# Nanobody mutations at a steroid delta-isomerase interface

The starting design is a nanobody (VHH) of 113 residues, modelled against steroid delta-isomerase from Rhodohalobacter.

Target: MDYPVQQQFEAFNNRDIDAFMESYAPKITVENGSGEEMMSGSEEIRTFYSSVFKNSPNLHCEIVNRTSVGDWVFDEEKIQGLNAEGFPEEAHAVVAYLVDDGQITFVRMYT

Starting design: QVQLQESGGGLVQPGGSLRLSCAASGTGSRLLTVGWYRQAPGKERELVASINILSRTNYAESVEGRFTISRDNVKNTLYLQMNSLKPEDTAMYYCRDFVTESWGQGTQVTVSS

In silico complex, binder last:
């Protein structure tokens, strides 16, 4: 159940955009913790994360905790080496992933 | 491609307020990680405020408590509310989209008595 979540986590740490995108459904939706839609569709995901990978040569994500219930995976993540302008150098979040048919179809990020 | 257009600048007395807007056009991209920069005559362009995809904000020390960055996801517009303006806030203000590395044309803010 958590294979696409694990795969995109590993791709993130390798800054491998093509491998990263394999985990996401074409109609992916990403929301912030308030339920506001931040990104919709795999092309917006690719654009955003391509920028992160390009600008963050020391990017590293640690999964502090993972919990799975049904089709949901919840990862507590700590991210270091974020060098995009205006970003802090580190981030800490709980990320909820919904997996359907081997791909992530919904993400919500809690900070 | 993203085109950014700032507006809302002008001449204001010390202690006054202005609200800057930055609208994105010609794109399917959202303003996700964006910021405001300013450049005073003879100085380098400096980051004033930023807001990321998680709505976490960051402010230059010189403006913290006086300026507020915000984003309207429906209108795809970035704002900068500037209160308690001082002569040292006089500058050309620029919107930047960090994802596409795009700049706007700038809007002039002049604070003088």
């Amino acid at each position: 159940m958590d294979y696409p979540v694990q795969q995109q986590f590993e791709a993130f740490n390798n800054r491998d955009i093509d491998a990263f995108m394999e985990s996401y459904a074409p109609k992916i939706t990403v929301e912030n913790g308030s339920g506001e839609e931040m990104m919709s569709g795999s092309e917006e995901i690719r654009t955003f994360y391509s920028s992160v990978f390009k600008n963050s040569p020391n990017l590293h994500c640690e999964i502090v905790n993972r919990t799975s219930v049904g089709d949901w995976v919840f990862d507590e993540e700590k991210i270091q080496g974020l060098n995009a302008e205006g970003f802090p150098e580190e981030a800490h979040a709980v990320v909820a992933y919904l997996v359907d048919d081997g791909q992530i179809t919904f993400v919500r990020m809690y900070t | 491609q993203v085109q950014l257009q700032e507006s809302g600048g002008g001449l204001v007395q010390p202690g006054g307020s202005l609200r800057l807007s930055c609208a994105a056009s010609g794109t399917g991209s959202r303003l996700l990680t964006v910021g405001w920069y300013r450049q005073a005559p003879g100085k380098e362009r400096e980051l004033v405020a930023s807001i990321n995809i998680l709505s976490r904000t960051n402010y230059a020390e010189s403006v913290e408590g006086r300026f507020t960055i915000s984003r309207d996801n429906v209108k795809n517009t970035l704002y900068l509310q500037m209160n308690s303006l001082k002569p040292e806030d006089t500058a050309m203000y620029y919107c930047r989209d960090f994802v596409t590395e795009s700049w706007g044309q700038g809007t002039q803010v002049t604070v003088s008595s």

Residues are numbered sequentially along each chain, not by an antibody scheme. All structures and changes in binding are computed, and none is confirmed by experiment.

In CDR1, the binder's R30 forms salt bridges with target E37 and E44, while L32 rests on target M38, M39 and F48. Binder I53 in CDR2 and V99 in CDR3 also meet F48. A target loop is held by binder T33 and N52 at F87, F98 at E85 and G86, and Y37 and R96 at E85. Elsewhere, binder E101 pairs with target K54, and framework N73 hydrogen-bonds to target E36. Mutations always refer to the binder.

## G28D

G28, in CDR1, only grazes target E44. Replacing it with aspartate is computed to be unfavorable. The new carboxylate lies near target E43, and binder R30 loses its salt bridge to target E44, so repulsion from this acidic helix is a likely cause. The starting design remains the running best.

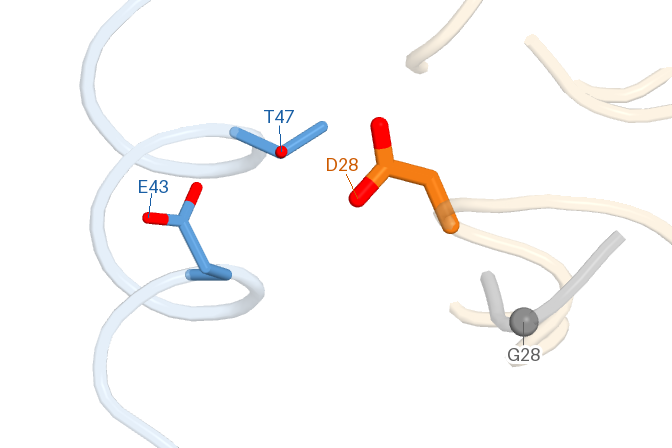
G28D beside target E43 and T47, with the old side chain in gray, the new one in orange and target residues in blue. Here and below, any dashes link polar atoms that lie close in one sampled model; the text counts only contacts that most of the models share.

## I53L/V99I

I53 lies against target F48, while V99 covers target T47 and F48 and makes a backbone hydrogen bond to S51. The pair is computed to be about neutral and is not kept. L53 additionally reaches target M38 and M109, and I99 packs against S51 without the hydrogen bond. These conservative swaps seem to rearrange contacts for no net gain.

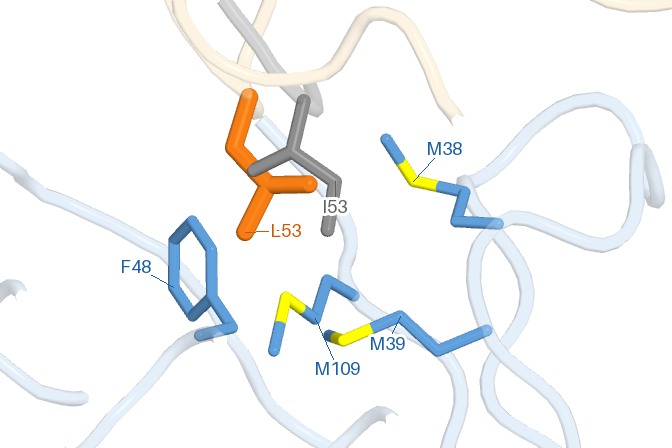
I53L among target M38, M39, F48 and M109.

## F98Y

F98, in CDR3, sits against target E85 and G86. Tyrosine here is computed to be favorable and gives a new running best. Y98 hydrogen-bonds to the backbone of E85 and packs on target F87, although binder V99 loses its bond to target S51. A ring with a polar tip probably suits a loop that offers both an aromatic side chain and accessible backbone.

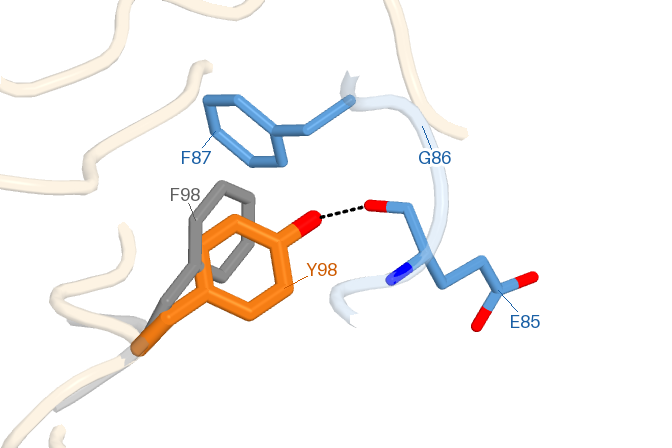
F98Y with target E85, G86 and F87.

## R30Q/V34D

R30 bridges target E37 and E44, hydrogen-bonds to the backbone of M38, and lies along M38, M39 and E44. V34, also in CDR1, has only marginal contact with target F87. This design is computed to be unfavorable and is dropped. The nanobody adopts a different pose, with Q30 against target G86 and D34 making no lasting contact. Losing the positive charge could release CDR1, but aspartate at a normally inward-facing position could also disturb the binder.

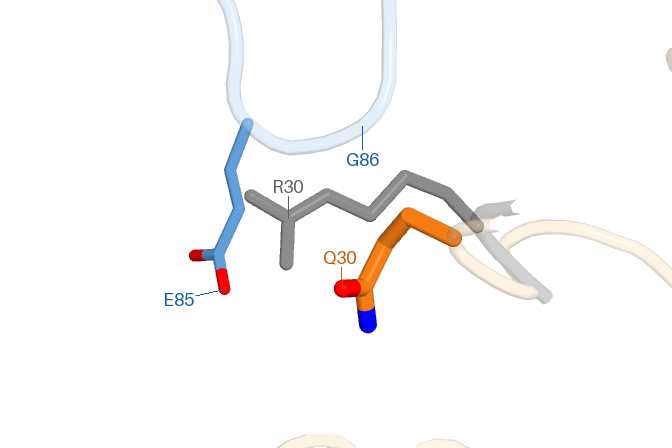
R30Q with target E85 and G86, the old binder superimposed on the new pose.

## R56D/N58K

In CDR2, R56 brushes target P88 and N58 hydrogen-bonds to the backbone of target G86. Together the mutations are computed to be favorable, and both enter the running best. D56 settles against P88, K58 lies on target F87 and P88, and binder Y98 gains contact with target A84. Neither new charge forms a salt bridge, so a closer fit around the loop is the likelier explanation. The share of each mutation is unknown.

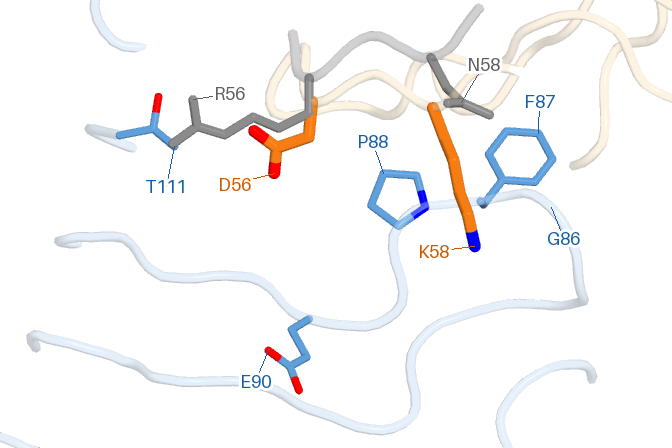
R56D/N58K with target G86, F87, P88, E90 and T111.

## G28F/I53L

G28 has no consistent target contact in the running best, and I53 touches target M38 and F48. The combination is computed to be strongly unfavorable, so neither is carried forward. F28 packs on target E44 and T47, and L53 extends to target M109. Meanwhile binder L47 and S50 lose their hold on target G86 and F87, though other residues gain contacts with that loop. A changed seating may be responsible, but the contacts do not explain so large a penalty.

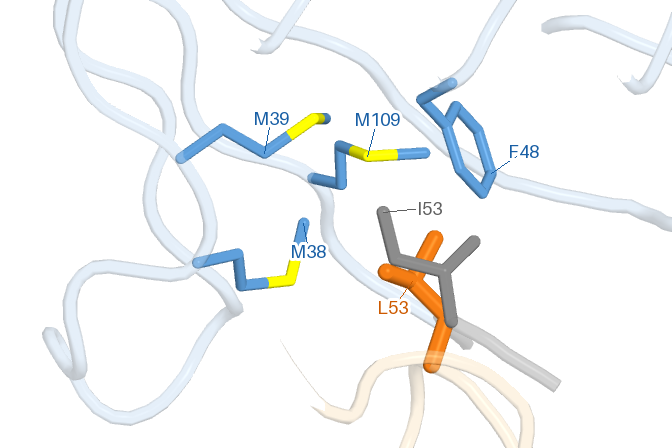
I53L with target M38, M39, F48 and M109.

## S50Q/V99G

S50, in CDR2, hydrogen-bonds to the backbone of target G86 and touches F87. V99 rests on target T47, F48 and S51. The computed effect is very unfavorable, and the design is set aside. No reliable pose emerges, so new contacts cannot be assigned. Glutamine may crowd the target loop, while glycine removes a hydrophobic side chain and could loosen CDR3.

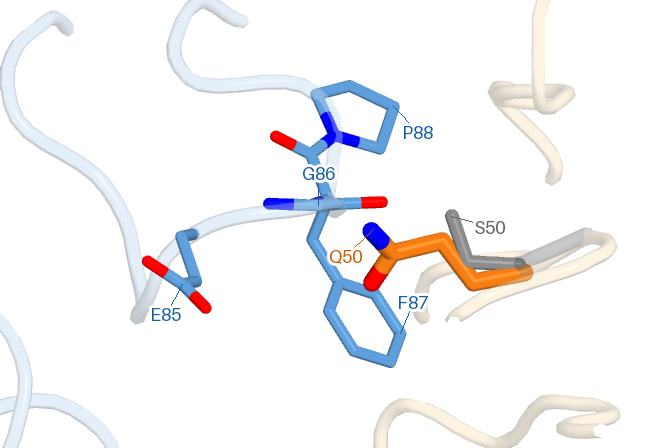
S50Q with target E85, G86, F87 and P88, the variant superimposed on the earlier design's pose.

## G28F/S50G

G28 still has no settled contact, and S50 still meets target G86 and F87. This pairing is computed to be favorable and becomes the running best. F28 lies on target E44 and T47, while G50 only skims F87. Binder K58 gains a hydrogen bond to the backbone of target E85, N52 meets F87, and R30 picks up target M39, although a few other packing contacts lapse. The ring may add useful coverage of the helix while glycine leaves the loop room to settle. Since G28F fares poorly alongside I53L, its value appears to depend on context.

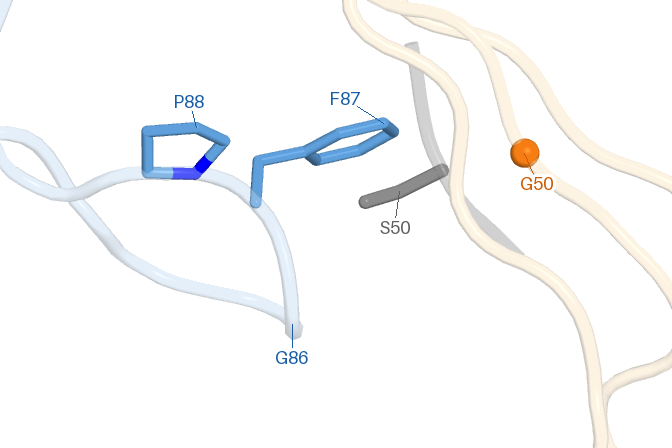
S50G with target G86, F87 and P88.

## R30W/E101Q

R30 holds target E37, E44, M38 and M39, and E101 in CDR3 pairs with target K54. Changing both is computed to be highly unfavorable, and the running best stands. W30 retains only E44, through packing and a hydrogen bond, and Q101 finds no stable partner. Binder N73 also loses its bond to target E36. Removing salt bridges at two separate sites plausibly explains the penalty, though their costs cannot be separated.

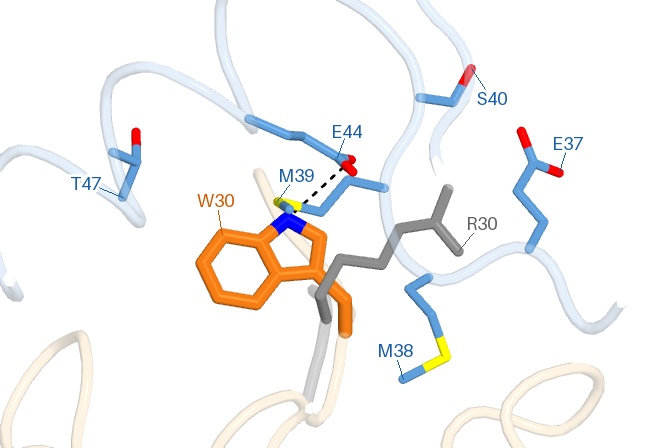
R30W with target E37, M38, M39, S40, E44 and T47.

## R30K/I53V

Besides its salt bridges, R30 packs along target M38, M39 and E44 and bonds to the M38 backbone. I53 touches target F48. The design is computed to be unfavorable and is not adopted. K30 keeps the bridges to target E37 and E44 but loses the packing and the backbone bond, while V53 still reaches F48. Arginine's broad guanidinium group may therefore supply more than charge, although the smaller valine could also contribute to the loss.

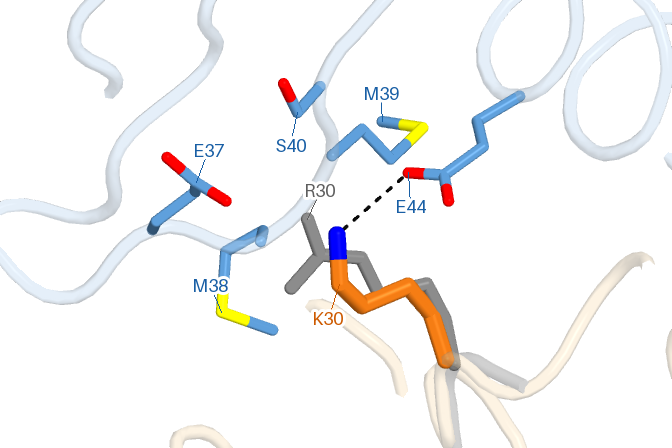
R30K with target E37, M38, M39, S40 and E44.

## I53H

I53 meets the target at F48. On its own, histidine is computed to be unfavorable, so isoleucine stays. H53 contacts both target M38 and F48, while binder N73 comes away from M38. A polar ring is probably a poorer match than an aliphatic side chain for this hydrophobic surface.

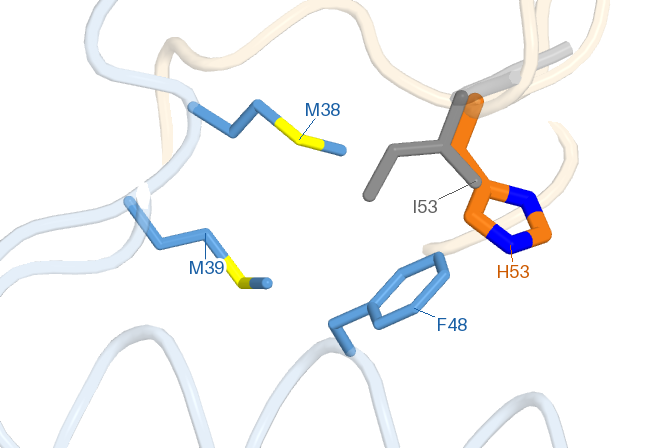
I53H with target M38, M39 and F48.

## N52S/V99I

N52, in CDR2, rests on target F87, and V99 on target T47 and F48. The two substitutions are computed to be unfavorable and are discarded. S52 keeps F87, and I99 adds packing and a backbone hydrogen bond with target S51. At target E85, binder Y37 gains a hydrogen bond while K58 loses its bond to the backbone. That loss may matter, but with several gains beside it the contacts give no clear explanation.

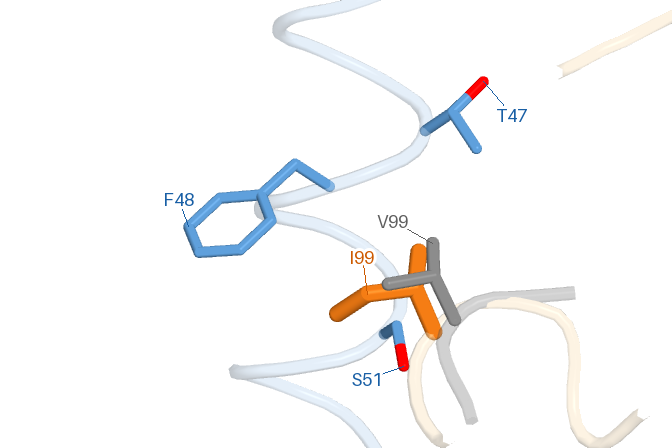
V99I with target T47, F48 and S51.

## F28L/K58G

F28 covers target E44 and T47. K58 bonds to the backbone of target E85 and lies over G86 and F87. A large unfavorable change is computed, leaving the running best as it is. L28 reaches only T47, G58 has no persistent contact, and binder D56 leaves target P88. Shortening both side chains likely weakens the hold on the helix and the loop at once.

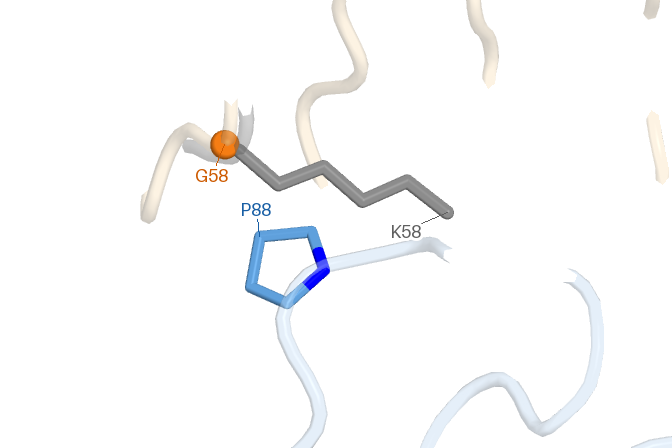
K58G with target P88, the old binder superimposed on the new pose.

## I53L/Y98F

I53 packs on target F48, and Y98 now meets the target only by packing on E85. This design is computed to be unfavorable and goes no further. L53 again adds target M38 and M109, and F98 touches E85 and F87, but binder D56 loses target P88. The result agrees with the earlier preference for tyrosine. However, Y98 has no hydrogen bond to the target in the running best, so losing that bond cannot be the reason, and L53 may share the cost.

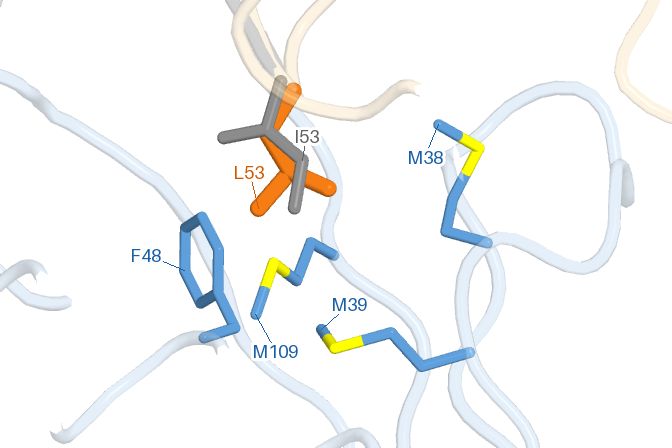
I53L next to target M38, M39, F48 and M109.

## L32I/N52I

L32 sits on target M38, M39 and F48, and N52 on target F87. Isoleucine at both positions is computed to be markedly unfavorable, and neither is kept. I32 has the same partners, while I52 spreads across target G86, F87 and P88. Despite gains elsewhere, binder R30 and K58 lose their hydrogen bonds to the target backbone, and D56 loses P88. The beta-branched side chains may push these neighbors out of place.

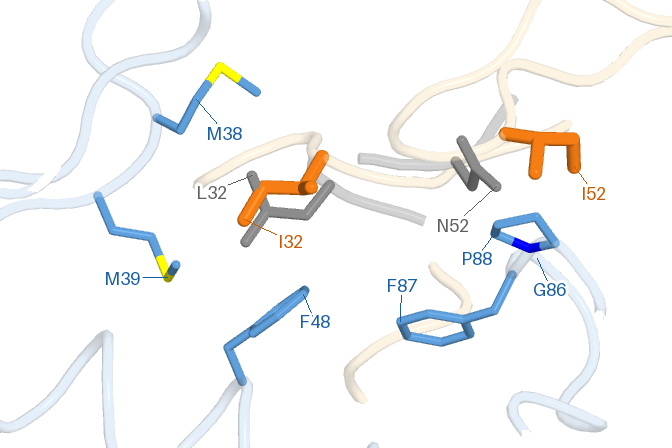
L32I/N52I with target M38, M39, F48, G86, F87 and P88.

## F28G/Y98F

F28 lies against target E44 and T47, and Y98 against target E85. Restoring both starting residues is computed to be strongly unfavorable, so the running best is retained. G28 hardly reaches E44, F98 keeps E85, and binder R30 loses target M39. The penalty exceeds that of I53L/Y98F, which suggests that the ring at position 28 contributes in this background, though no design tests it alone.

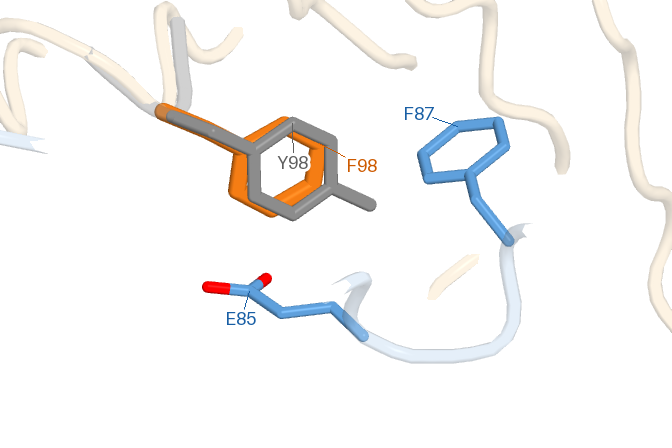
Y98F with target E85 and F87.

## D56W/V99L

D56 touches target P88, and V99 touches target T47 and F48. The computed outcome is very unfavorable, and the mutations are not taken up. The pose shifts, with W56 reaching target I79, L82 and A91 and L99 retaining only T47. Binder F28 leaves the helix, and R30 no longer packs on target M38. The tryptophan may draw the nanobody toward a new hydrophobic patch at the expense of CDR1, though leucine could also fit poorly.

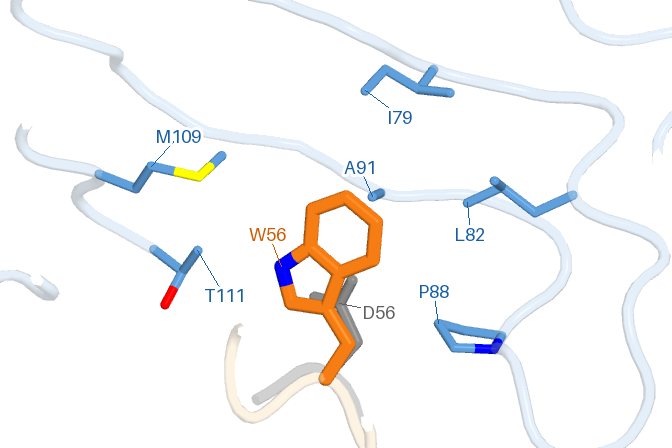
D56W with target I79, L82, P88, A91, M109 and T111, the old binder superimposed on the new pose.

## The final design and what the target favors

The best design overall carries G28F/S50G/R56D/N58K/F98Y. It is computed to be far more favorable than the start, and its interface is predicted with confidence.

Final design: QVQLQESGGGLVQPGGSLRLSCAASGTFSRLLTVGWYRQAPGKERELVAGINILSDTKYAESVEGRFTISRDNVKNTLYLQMNSLKPEDTAMYYCRDYVTESWGQGTQVTVSS

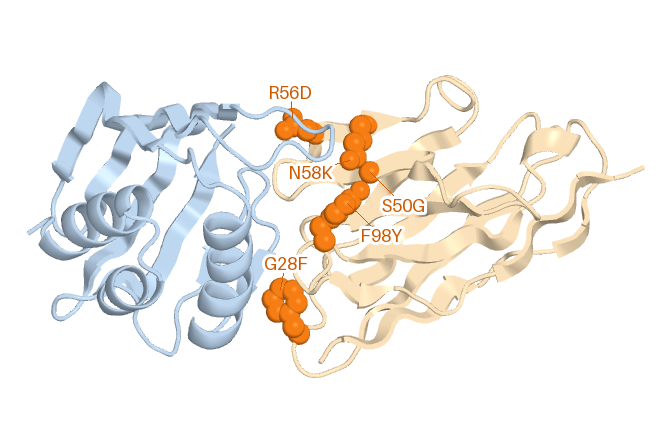
The whole final complex, with the target in pale blue, the binder in pale orange and side chains that differ from the start as orange spheres.

At the target's acidic E37 and E44, the predictions favor arginine at binder position 30, which combines salt bridges, packing and a bond to the M38 backbone. Phenylalanine at binder position 28 can cover target E44 and T47, with its benefit seen alongside G50. Around target M38, M39 and F48, they favor the aliphatic set of binder L32, I53 and V99. Binder E101 and N73 supply polar partners for target K54 and E36.

Along the target loop from E85 to P88, the favored binder residues are tyrosine at 98, glycine at 50, asparagine at 52, and aspartate at 56 together with lysine at 58. Only the tyrosine's benefit is isolated by a single mutation.

The predictions argue against aspartate at binder position 28, near target E43, and histidine at 53. With less certainty, since these changes come in pairs, they also disfavor replacing R30, removing the side chain at 58 or 99, and adding bulk at 50 or 56. Extra hydrophobic contacts alone are a poor guide here, because several designs that gain them lose established contacts and are predicted to bind less well.